The target is a bacterial ATPase BadF/BadG/BcrA/BcrD type domain-containing protein.

Target sequence: MFIGIDLGSRTTNLVAIENGLVKDSVIVNSGRSPVAICEKLLDSRNYQGVAVTGYGRHLVGEVLNAKVISEIKAYALGARTLFPYCRTIVDVGGQDCKVIVLDKNGIMHSFEMNDRCAAGTGRFLEVMAGILDLDISEFGKCSLESKTSIQINSTCTVFAESEVISLINSGKPTEAISRGLHQSIARRIAQMVGRVGLVEPVVFAGGGAKNIGLVTLLEEELSAICSIPSEPQIVGAYGAALAAQKTFSNN

Starting minibinder: SIEARNIYRSAVRELERHGVKVENAEDVDGDEEKLLHLIDELIAILREKGVLSDEYIDLLEKVRQQ

Here is the predicted structure of the unmutated complex.
């Protein structure tokens, strides 16, 4: 049993594998201490090795004597194992977004990690869903029910929040506001992909890939169909688990 | 190494997008000794400017040790 942990800013994901196959997966809210959450997740588990990636990986690696792997490499390994021909990975997480382009042999060719202040993350959509009094699932579906999209001009969450409140107060349809918000994010992600250089096939990972509105509108902006893992939030943790297996297996 | 050069190019592209010019970046295709100097200079710029994710420094430091 080999374990991978992806320490995200909003969620921490654990994947346990045996012979390359997922045996268990856990997604919890990130706490204040990456060491404490990893200790809790690993408690009562038997494993031959553990690898960590993400946001506190160096501290956790040091304290728990775990293998450290970069986020970019973990996502590349996980996505390429799930989708062997994957050339582009788009990951939309809670507070970050990353785009990775691989060559035909799966070697990292180009990548960009988000700007933490910009829209293009799950956080933005969660805040806007709350303003519209929708849960995130309703918000995504709602965006596809409109034939029209209201352009959202603001590029940051604070100003977009004020813009949305004004649209609500002027009686604009919720569906049209929702579509505009999803399009705004999809366009920003597509701009990021364009800077890196999109190569198909594309894998869409992260919590954002659970949002059908974002998936649909991003595919439109990219003019490309995205492959979505059955568990899109675990791709980084899966890649970390595969790295742990490679490092700690007897050969 | 090819991977080291690709990481270098990705970091330079994003720094330049943030208005930070990186001099002599075209020399990345030179020999390994030149590449190591370019990586050290880039890490210093990344630490000074602080505008990009720490992931870039981590990747560069790892490939520098190879």
């Amino acid at each position: 049993m080999f374990i991978g942990i992806d320490l995200g800013s909003r969620t921490t994901n654990l994947v346990a594998i045996e012979n390359g196959l997922v045996k268990d997966s856990v997604i919890v809210n990130s706490g204040r201490s990456p060491v404490a959450i990893c200790e809790k997740l690993l408690d009562s588990r038997n494993y031959q090795g553990v690898a960590v990636t993400g946001y506190g990986r160096h501290l956790v690696g040091e304290v728990l004597n775990a293998k450290v792997i970069s986020e970019i490499k973990a996502y590349a390994l996980g996505a390429r194992t799930l989708f062997p021909y994957c050339r582009t990975i788009v990951d939309v997480g809670g507070q970050d977004c990353k785009v990775i382009v691989l060559d035909k042999n799966g070697i990292m060719h180009s990548f960009e990690m988000n700007d933490r202040c910009a829209a293009g993350t799950g956080r933005f959509l969660e805040v806007m869903a709350g303003i519209l009094d929708l849960d995130i699932s309703e918000f995504g579906k709602c965006s596809l029910e409109s034939k029209t999209s209201i352009q959202i001009n603001s590029t940051c969450t604070v100003f977009a929040e004020s813009e949305v409140i004004s649209l609500i107060n002027s009686g604009k349809p919720t569906e049209a506001i929702s579509r505009g918000l999803h399009q705004s994010i999809a366009r920003r992600i597509a701009q990021m992909v364009g800077r890196v250089g999109l190569v198909e096939p594309v894998v869409f990972a992260g919590g954002g890939a659970k949002n059908i509105g974002l998936v649909t509108l991003l595919e439109e902006e990219l003019s490309a169909i995205c492959s979505i893992p059955s568990e899109p939030q675990i791709v980084g943790a899966y890649g970390a688990a595969l790295a742990a297996q490679k490092t700690f297996s007897n050969n | 190494s090819i991977e080291a050069r690709n990481i270098y190019r990705s970091a330079v592209r994003e720094l330049e997008r943030h208005g930070v010019k990186v001099e002599n970046a075209e020399d990345v295709d030179g020999d390994e000794e030149k590449l190591l100097h370019l990586i050290d200079e880039l890490i210093a710029i990344l630490r000074e400017k602080g505008v990009l994710s720490d992931e870039y420094i981590d990747l560069l430091e790892k490939v520098r040790q190879q």

All structures and effects on binding described here are computed predictions, not measurements.

## Round 1: Positions 6 and 58

What does Asn6→Ala + Asp58→Pro do to the starting binder?

Prediction: It is expected to reduce affinity sharply, and no reliable complex emerges. Alanine gives up Asn6's hydrogen bond to the target's Met108 backbone, while proline removes the carboxylate that engages the target's Arg57 and His58. Proline may also distort helix 4. The start remains the incumbent, or best design so far.

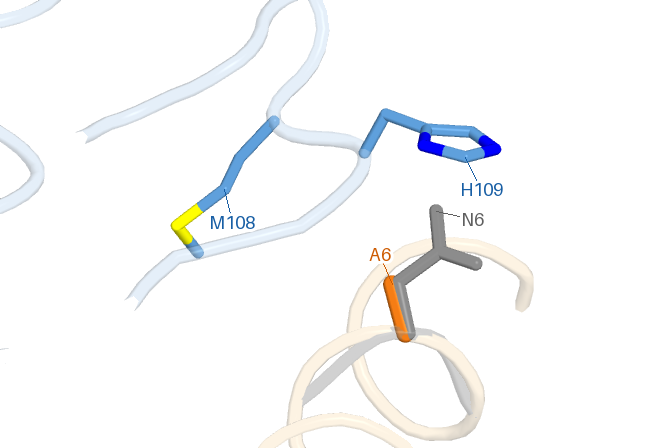
Asn6→Ala overlaid on the earlier pose, with the old side chain gray, the new one orange, and target Met108 and His109 blue. Throughout, dashed lines are the polar contacts of just the one model drawn; the text counts only contacts that most of the models share.

## Round 2: Positions 13 and 58

How does Arg13→Gln + Asp58→Glu fare?

Prediction: The predicted effect is strongly negative. The incumbent's Arg13 hydrogen-bonds to the target's Ser110 and Phe111 backbone. Glutamine is shorter and neutral, while glutamate at 58 keeps the charge but moves it outward. Either could upset the fit, though the variant's placement is too uncertain to tell.

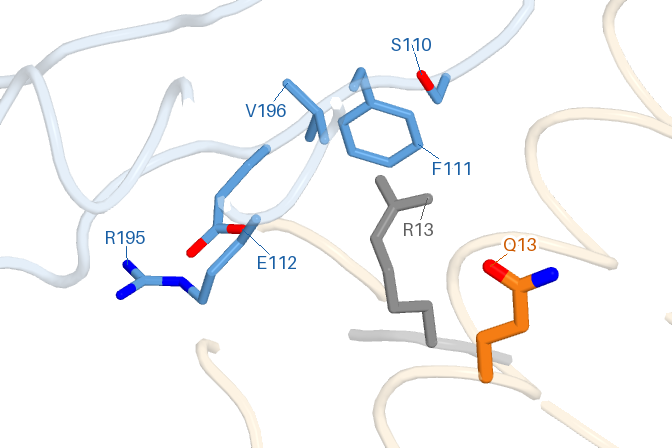
Arg13→Gln beside target Ser110, Phe111, Glu112 and Arg195.

## Round 3: Positions 55 and 59

What about Glu55→Leu + Leu59→Ile in helix 4?

Prediction: The pair is expected to hurt badly, leaving no trustworthy binding mode. Binder Glu55 forms a salt bridge with target Arg57 and hydrogen-bonds to Ser70 and the backbone of Glu71 and Ile72. A leucine side chain can do none of this, a plausible cause, although isoleucine's different branching at 59 may contribute.

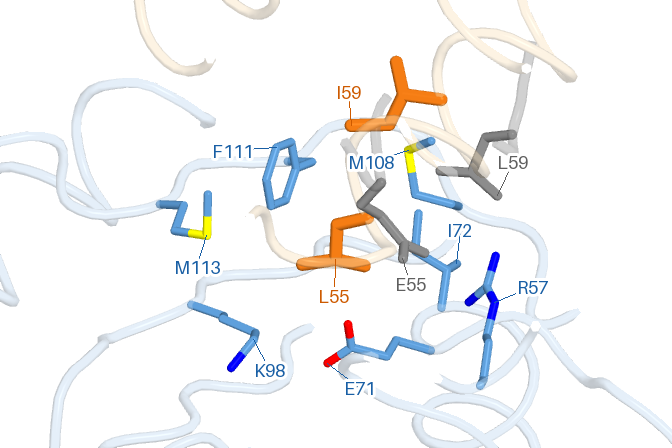
Glu55→Leu + Leu59→Ile among target Arg57, Glu71, Ile72 and Phe111.

## Round 4: Positions 3 and 13

What happens when Glu3→Ala + Arg13→Glu changes the charges on helix 1?

Prediction: Affinity is expected to fall steeply. Alanine cannot keep Glu3's salt bridge to target Lys73, and the reversal at 13 would put an acid near target Glu112. Both explanations are inferred from the incumbent, since the variant cannot be placed reliably.

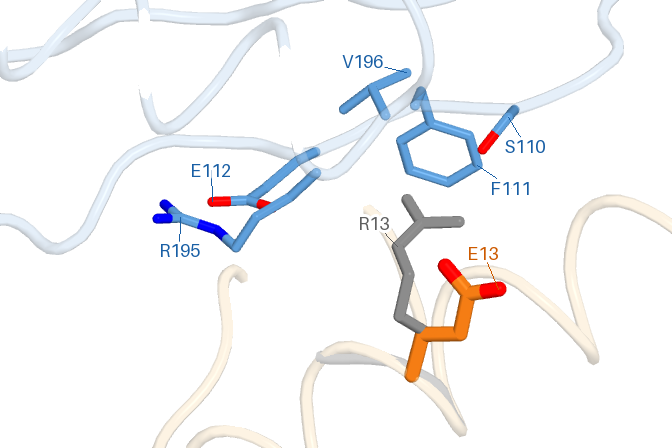
Arg13→Glu overlaid on the earlier pose, near target Ser110, Phe111 and Glu112.

## Round 5: Positions 58 and 59

Does Asp58→His + Leu59→Ile suit the target?

Prediction: It is expected to reduce affinity greatly, with no convincing bound structure. Histidine lacks the negative charge that pairs with target Arg57. Isoleucine stays hydrophobic but may fit less well where Leu59 nestles against the target's Ser70, Ile72, Lys73 and Phe111.

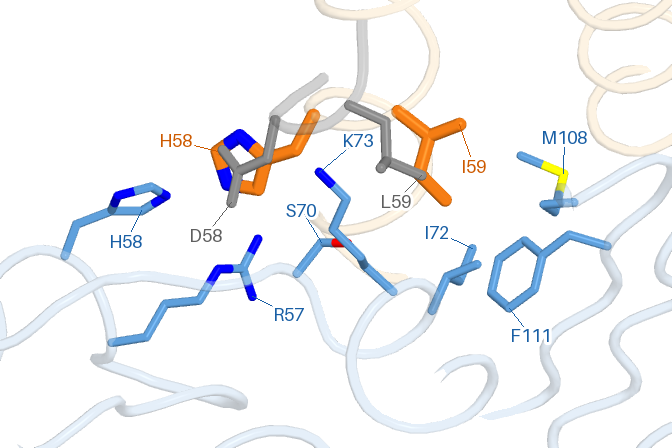
Asp58→His + Leu59→Ile with target Arg57, His58, Ile72 and Phe111.

## Round 6: Positions 55 and 62

What comes of Glu55→Asp + Lys62→Glu?

Prediction: This pair is expected to enhance affinity greatly, and the variant becomes the incumbent. Asp55 loses the hydrogen bond to target Ser70 but keeps the Arg57 salt bridge and the bonds to the Glu71 and Ile72 backbone. Where Lys62 has no lasting contact, Glu62 hydrogen-bonds to the target's Ser70 backbone.

The shorter acid may hold the same site with less flexibility while Glu62 extends the interface. The mutations arrive together, so neither takes sole credit.

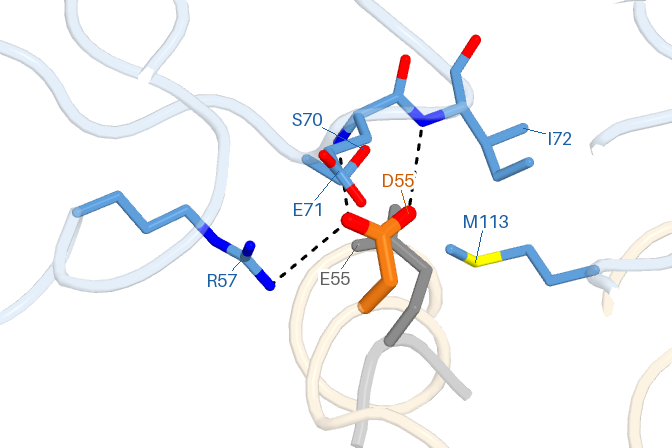
Glu55→Asp against target Arg57, Ser70, Glu71 and Ile72.

## Round 7: Positions 59 and 62

How does the new incumbent respond to Leu59→Tyr + Glu62→Pro?

Prediction: The predicted effect is heavily negative, and the binding mode is unresolved. Tyrosine may crowd the space Leu59 fills beside target Ile72, Met108 and Phe111. Proline forfeits the new hydrogen bond to target Ser70 and, lacking a backbone NH, tends to disrupt helices.

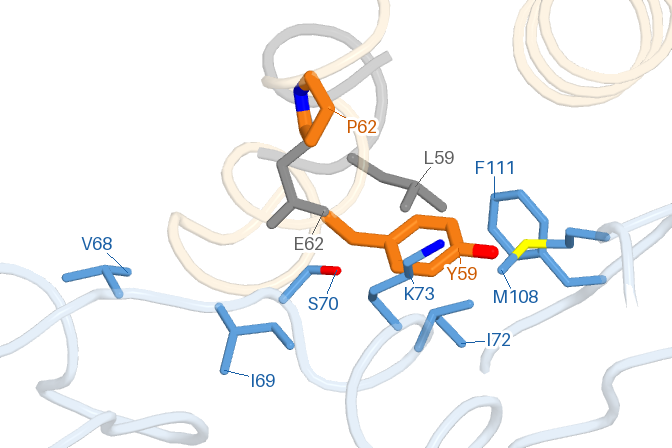
Leu59→Tyr + Glu62→Pro overlaid on the earlier pose, near target Ser70, Ile72, Met108 and Phe111.

## Round 8: Positions 6 and 25

What is the effect of Asn6→Gln + Ala25→Gly?

Prediction: It is expected to hurt substantially. Gln6 still rests on target His109 but loses the hydrogen bond to the Met108 backbone, and binder Glu3 lets go of target Ile107 and Met108. New contacts with target Lys73 apparently do not compensate. The longer amide may overshoot its partner. Position 25 has no persistent target contact either way, but glycine could loosen helix 2.

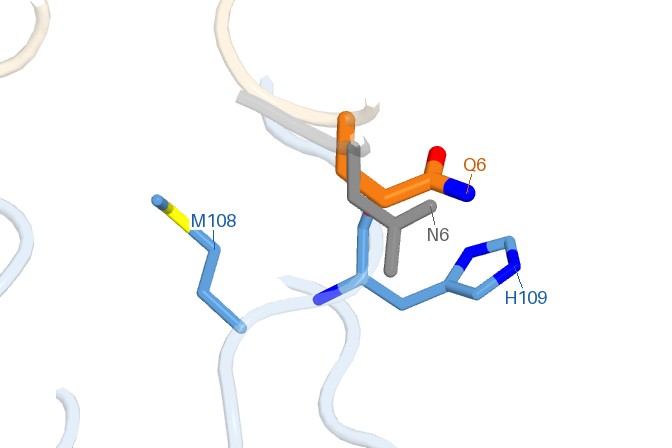
Asn6→Gln beside target Met108 and His109.

## Round 9: Positions 14 and 59

Where does Glu14→Arg + Leu59→Phe lead?

Prediction: Affinity is expected to drop sharply, and no dependable complex appears. Arginine looks reasonable on paper, because binder Glu14 sits close to another acid, target Glu112. However, its long side chain may not fit, or phenylalanine may be too bulky for Leu59's place against target Ile72 and Phe111.

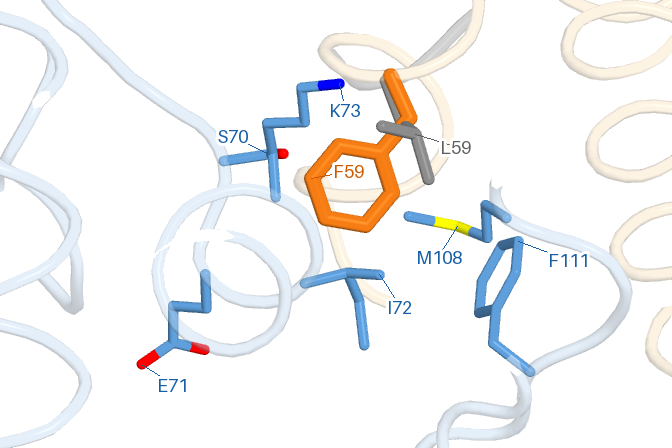
Leu59→Phe overlaid on the earlier pose, among target Ile72, Met108 and Phe111.

## Round 10: Positions 7 and 59

What follows from Ile7→Asp + Leu59→Tyr?

Prediction: The mutations are expected to reduce affinity severely. Binder Ile7 and Leu59 both lie against the target's Met108 and Phe111. Burying a charge on this hydrophobic patch is probably costly, and tyrosine adds bulk, though there is no credible bound structure to check this against.

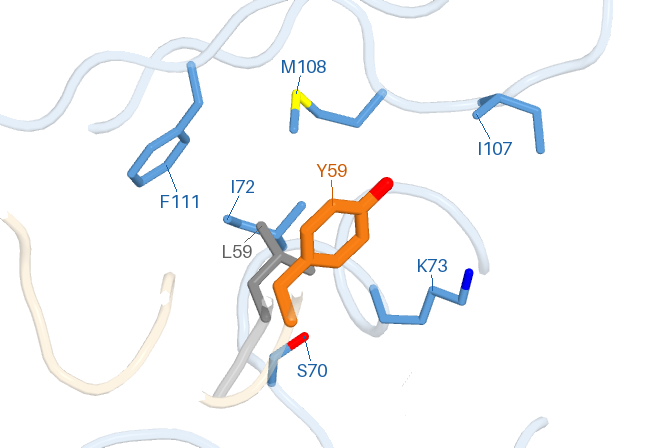
Leu59→Tyr with target Ile72, Met108 and Phe111.

## Round 11: Positions 13 and 58

Both charges survive Arg13→Lys + Asp58→Glu, so does anything change?

Prediction: The predicted effect is negative. Lys13 hydrogen-bonds to the target's Arg195 backbone instead of Ser110 and Phe111, and binder Ser10 loses its bond to target Ser110. Glu58 keeps the salt bridge to target Arg57 but drops the hydrogen bond to His58. Shape seems to matter alongside charge.

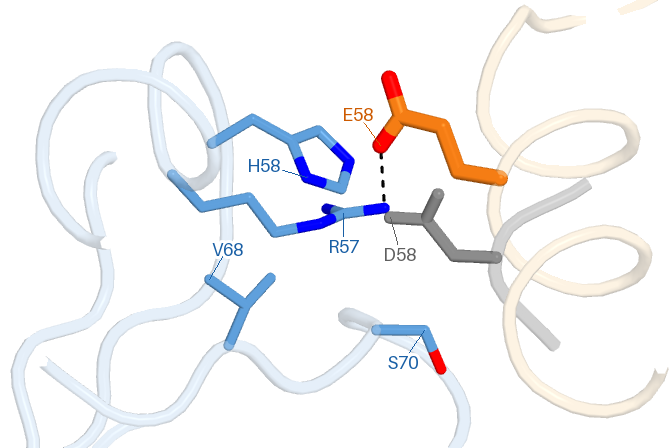
Asp58→Glu near target Arg57, His58 and Ser70.

## Round 12: Positions 55 and 58

How does Asp55→Tyr + Asp58→Ser compare?

Prediction: It is expected to hurt considerably. Tyr55 of the binder hydrogen-bonds to target Glu71, and Ser58 to target Arg57, but neither can form a salt bridge. Position 55 also loses its bonds to the target's Glu71 and Ile72 backbone. Binder Glu62 now pairs with target Arg57, seemingly a poor substitute for the original acids.

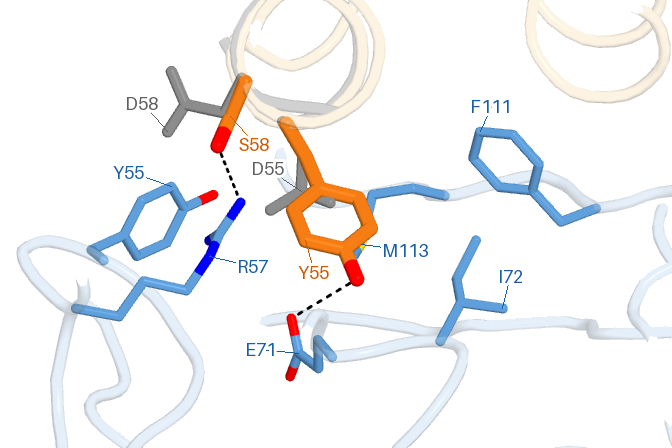
Asp55→Tyr + Asp58→Ser near target Arg57, Glu71 and Met113, with the old binder overlaid on the new pose.

## Round 13: Positions 14 and 56

What about Glu14→Asn + Tyr56→Leu?

Prediction: The pair is expected to help, and both mutations carry forward. Asn14 removes a negative charge beside target Glu112 and hydrogen-bonds to the backbone of Phe111 and Met113. Leu56 still leans on those same target residues, without tyrosine's bond to the Met113 backbone.

Elsewhere, binder Asp58 and Glu62 gain contacts with target Ser70, while hydrogen bonds to target Ser110 and Arg116 are lost. Trading repulsion for backbone bonding plausibly outweighs the losses, but Asn14 is not tested alone.

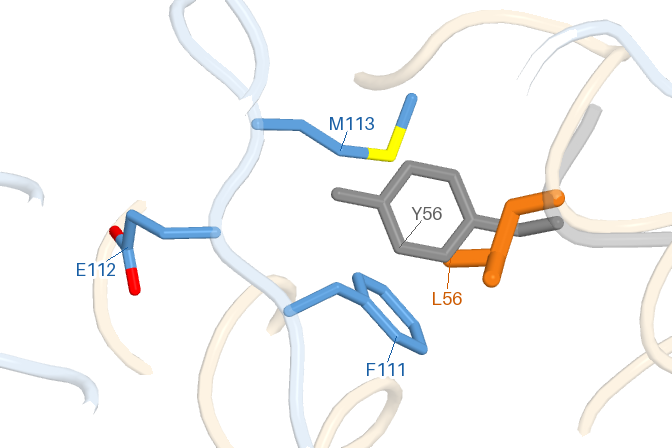
Tyr56→Leu against target Phe111, Glu112 and Met113.

## Round 14: Positions 10 and 55

What does Ser10→Met + Asp55→Glu do to this incumbent?

Prediction: A large reduction in affinity is expected. Met10 still touches target Ser110 and Phe111 but lacks serine's hydrogen bond to the Phe111 backbone. Binder Asn14 loses its bonds to that strand too, suggesting that methionine's bulk displaces helix 1. Glu55 keeps aspartate's polar contacts, so any cost of its own is not evident from them.

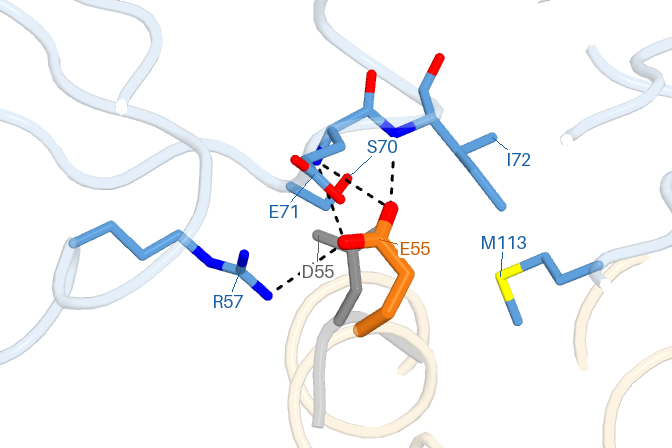
Asp55→Glu among target Arg57, Ser70, Glu71 and Ile72.

## Round 15: Positions 11 and 55

How does the extra hydrophobic surface of Ala11→Phe + Asp55→Met play out?

Prediction: The predicted effect is strongly negative, with no well-defined docking. Binder Ala11 only grazes target Phe111, but that need not mean there is room for a ring. Methionine cannot reproduce Asp55's salt bridge to target Arg57 and probably suits this polar site poorly.

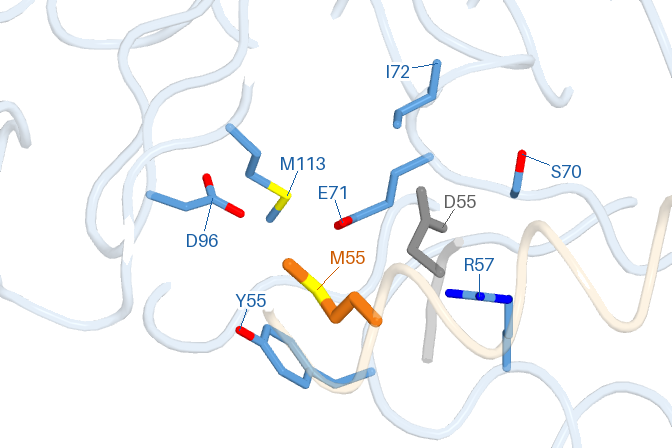
Asp55→Met beside target Arg57, Glu71, Ile72 and Met113.

## Round 16: Positions 10 and 14

Do the polar swaps Ser10→Gln + Asn14→His make a difference?

Prediction: They are expected to reduce affinity. Gln10 stays against target Ser110 and Phe111, and His14 merely brushes target Met113, but neither hydrogen-bonds to the strand's backbone as its predecessor does. These larger side chains probably put their polar groups in unsuitable places.

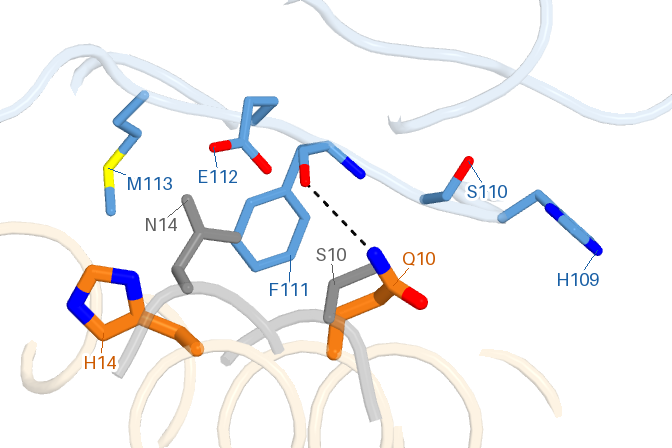
Ser10→Gln + Asn14→His along target Ser110, Phe111, Glu112 and Met113.

## Round 17: Positions 10 and 56

What happens with Ser10→Leu + Leu56→Lys?

Prediction: This is expected to hurt badly, and the binder's position becomes uncertain. Leucine has no hydroxyl to offer the target's Phe111 backbone. Lysine brings a charge to the spot where Leu56 meets target Phe111 and Met113, likely an unfavorable place to shed water.

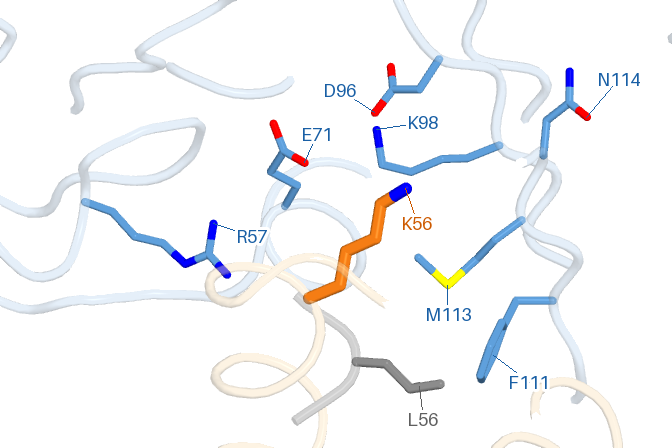
Leu56→Lys overlaid on the earlier pose, near target Lys98, Phe111 and Met113.

## Round 18: Positions 7 and 56

How does Ile7→Val + Leu56→Tyr fare?

Prediction: The predicted effect is positive, making this variant the incumbent. Val7 rests on target Phe111, where Ile7 touches Met108. Tyr56 keeps the packing against target Phe111 and Met113 and restores its hydrogen bond to the Met113 backbone, while binder Asn14 gives up its own bond there and contacts target Glu112. Tyrosine's return hints that round 13's gain owes more to Asn14 than to Leu56, though Val7 confounds the comparison.

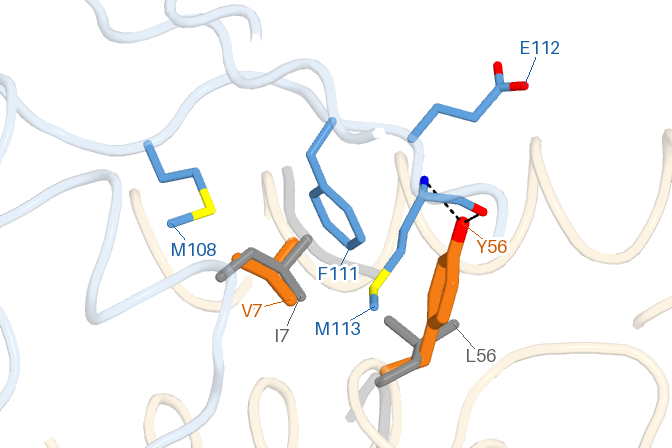
Ile7→Val + Leu56→Tyr with target Met108, Phe111, Glu112 and Met113.

## What the predictions favor

The best design overall comes from round 18. It differs from the start by Ile7→Val + Glu14→Asn + Glu55→Asp + Lys62→Glu, is predicted to bind far better, and has a confidently modelled interface.

Final sequence: SIEARNVYRSAVRNLERHGVKVENAEDVDGDEEKLLHLIDELIAILREKGVLSDDYIDLLEEVRQQ

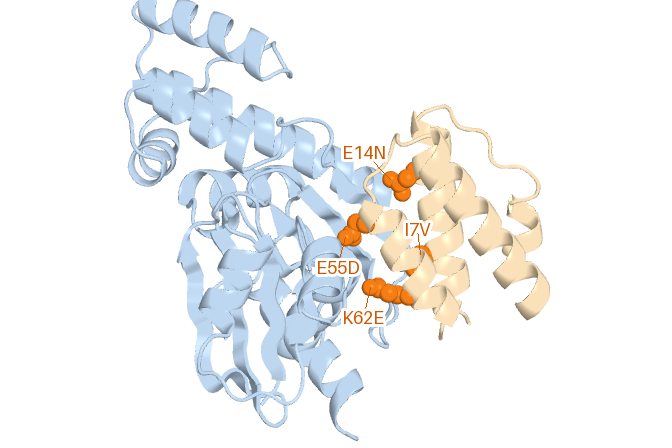
The final complex, with the target pale blue, the binder pale orange, and side chains that differ from the start as orange spheres.

Because the mutations come in pairs, preferences at single positions are inferences. On binder helix 1, the predictions favor short polar side chains that hydrogen-bond to the target's backbone: Asn6 to Met108, and Ser10 and Asn14 to Phe111. A neutral residue at 14 also avoids repelling target Glu112, while an acid at 3 pairs with target Lys73.

On helix 4, they favor acids of particular lengths: Asp55 for the target's Arg57 and the backbone of Glu71 and Ile72, Asp58 for its Arg57 and His58, and Glu62 for its Ser70. Binder Val7, Tyr56 and Leu59 cover the hydrophobic surface around target Phe111, with leucine also workable at 56.

The predictions argue against larger side chains at binder positions 6 and 10, charges at 7 or 56, and removing the acids at 55 or 58. They also disfavor isoleucine or aromatic rings at 59, and proline within helix 4.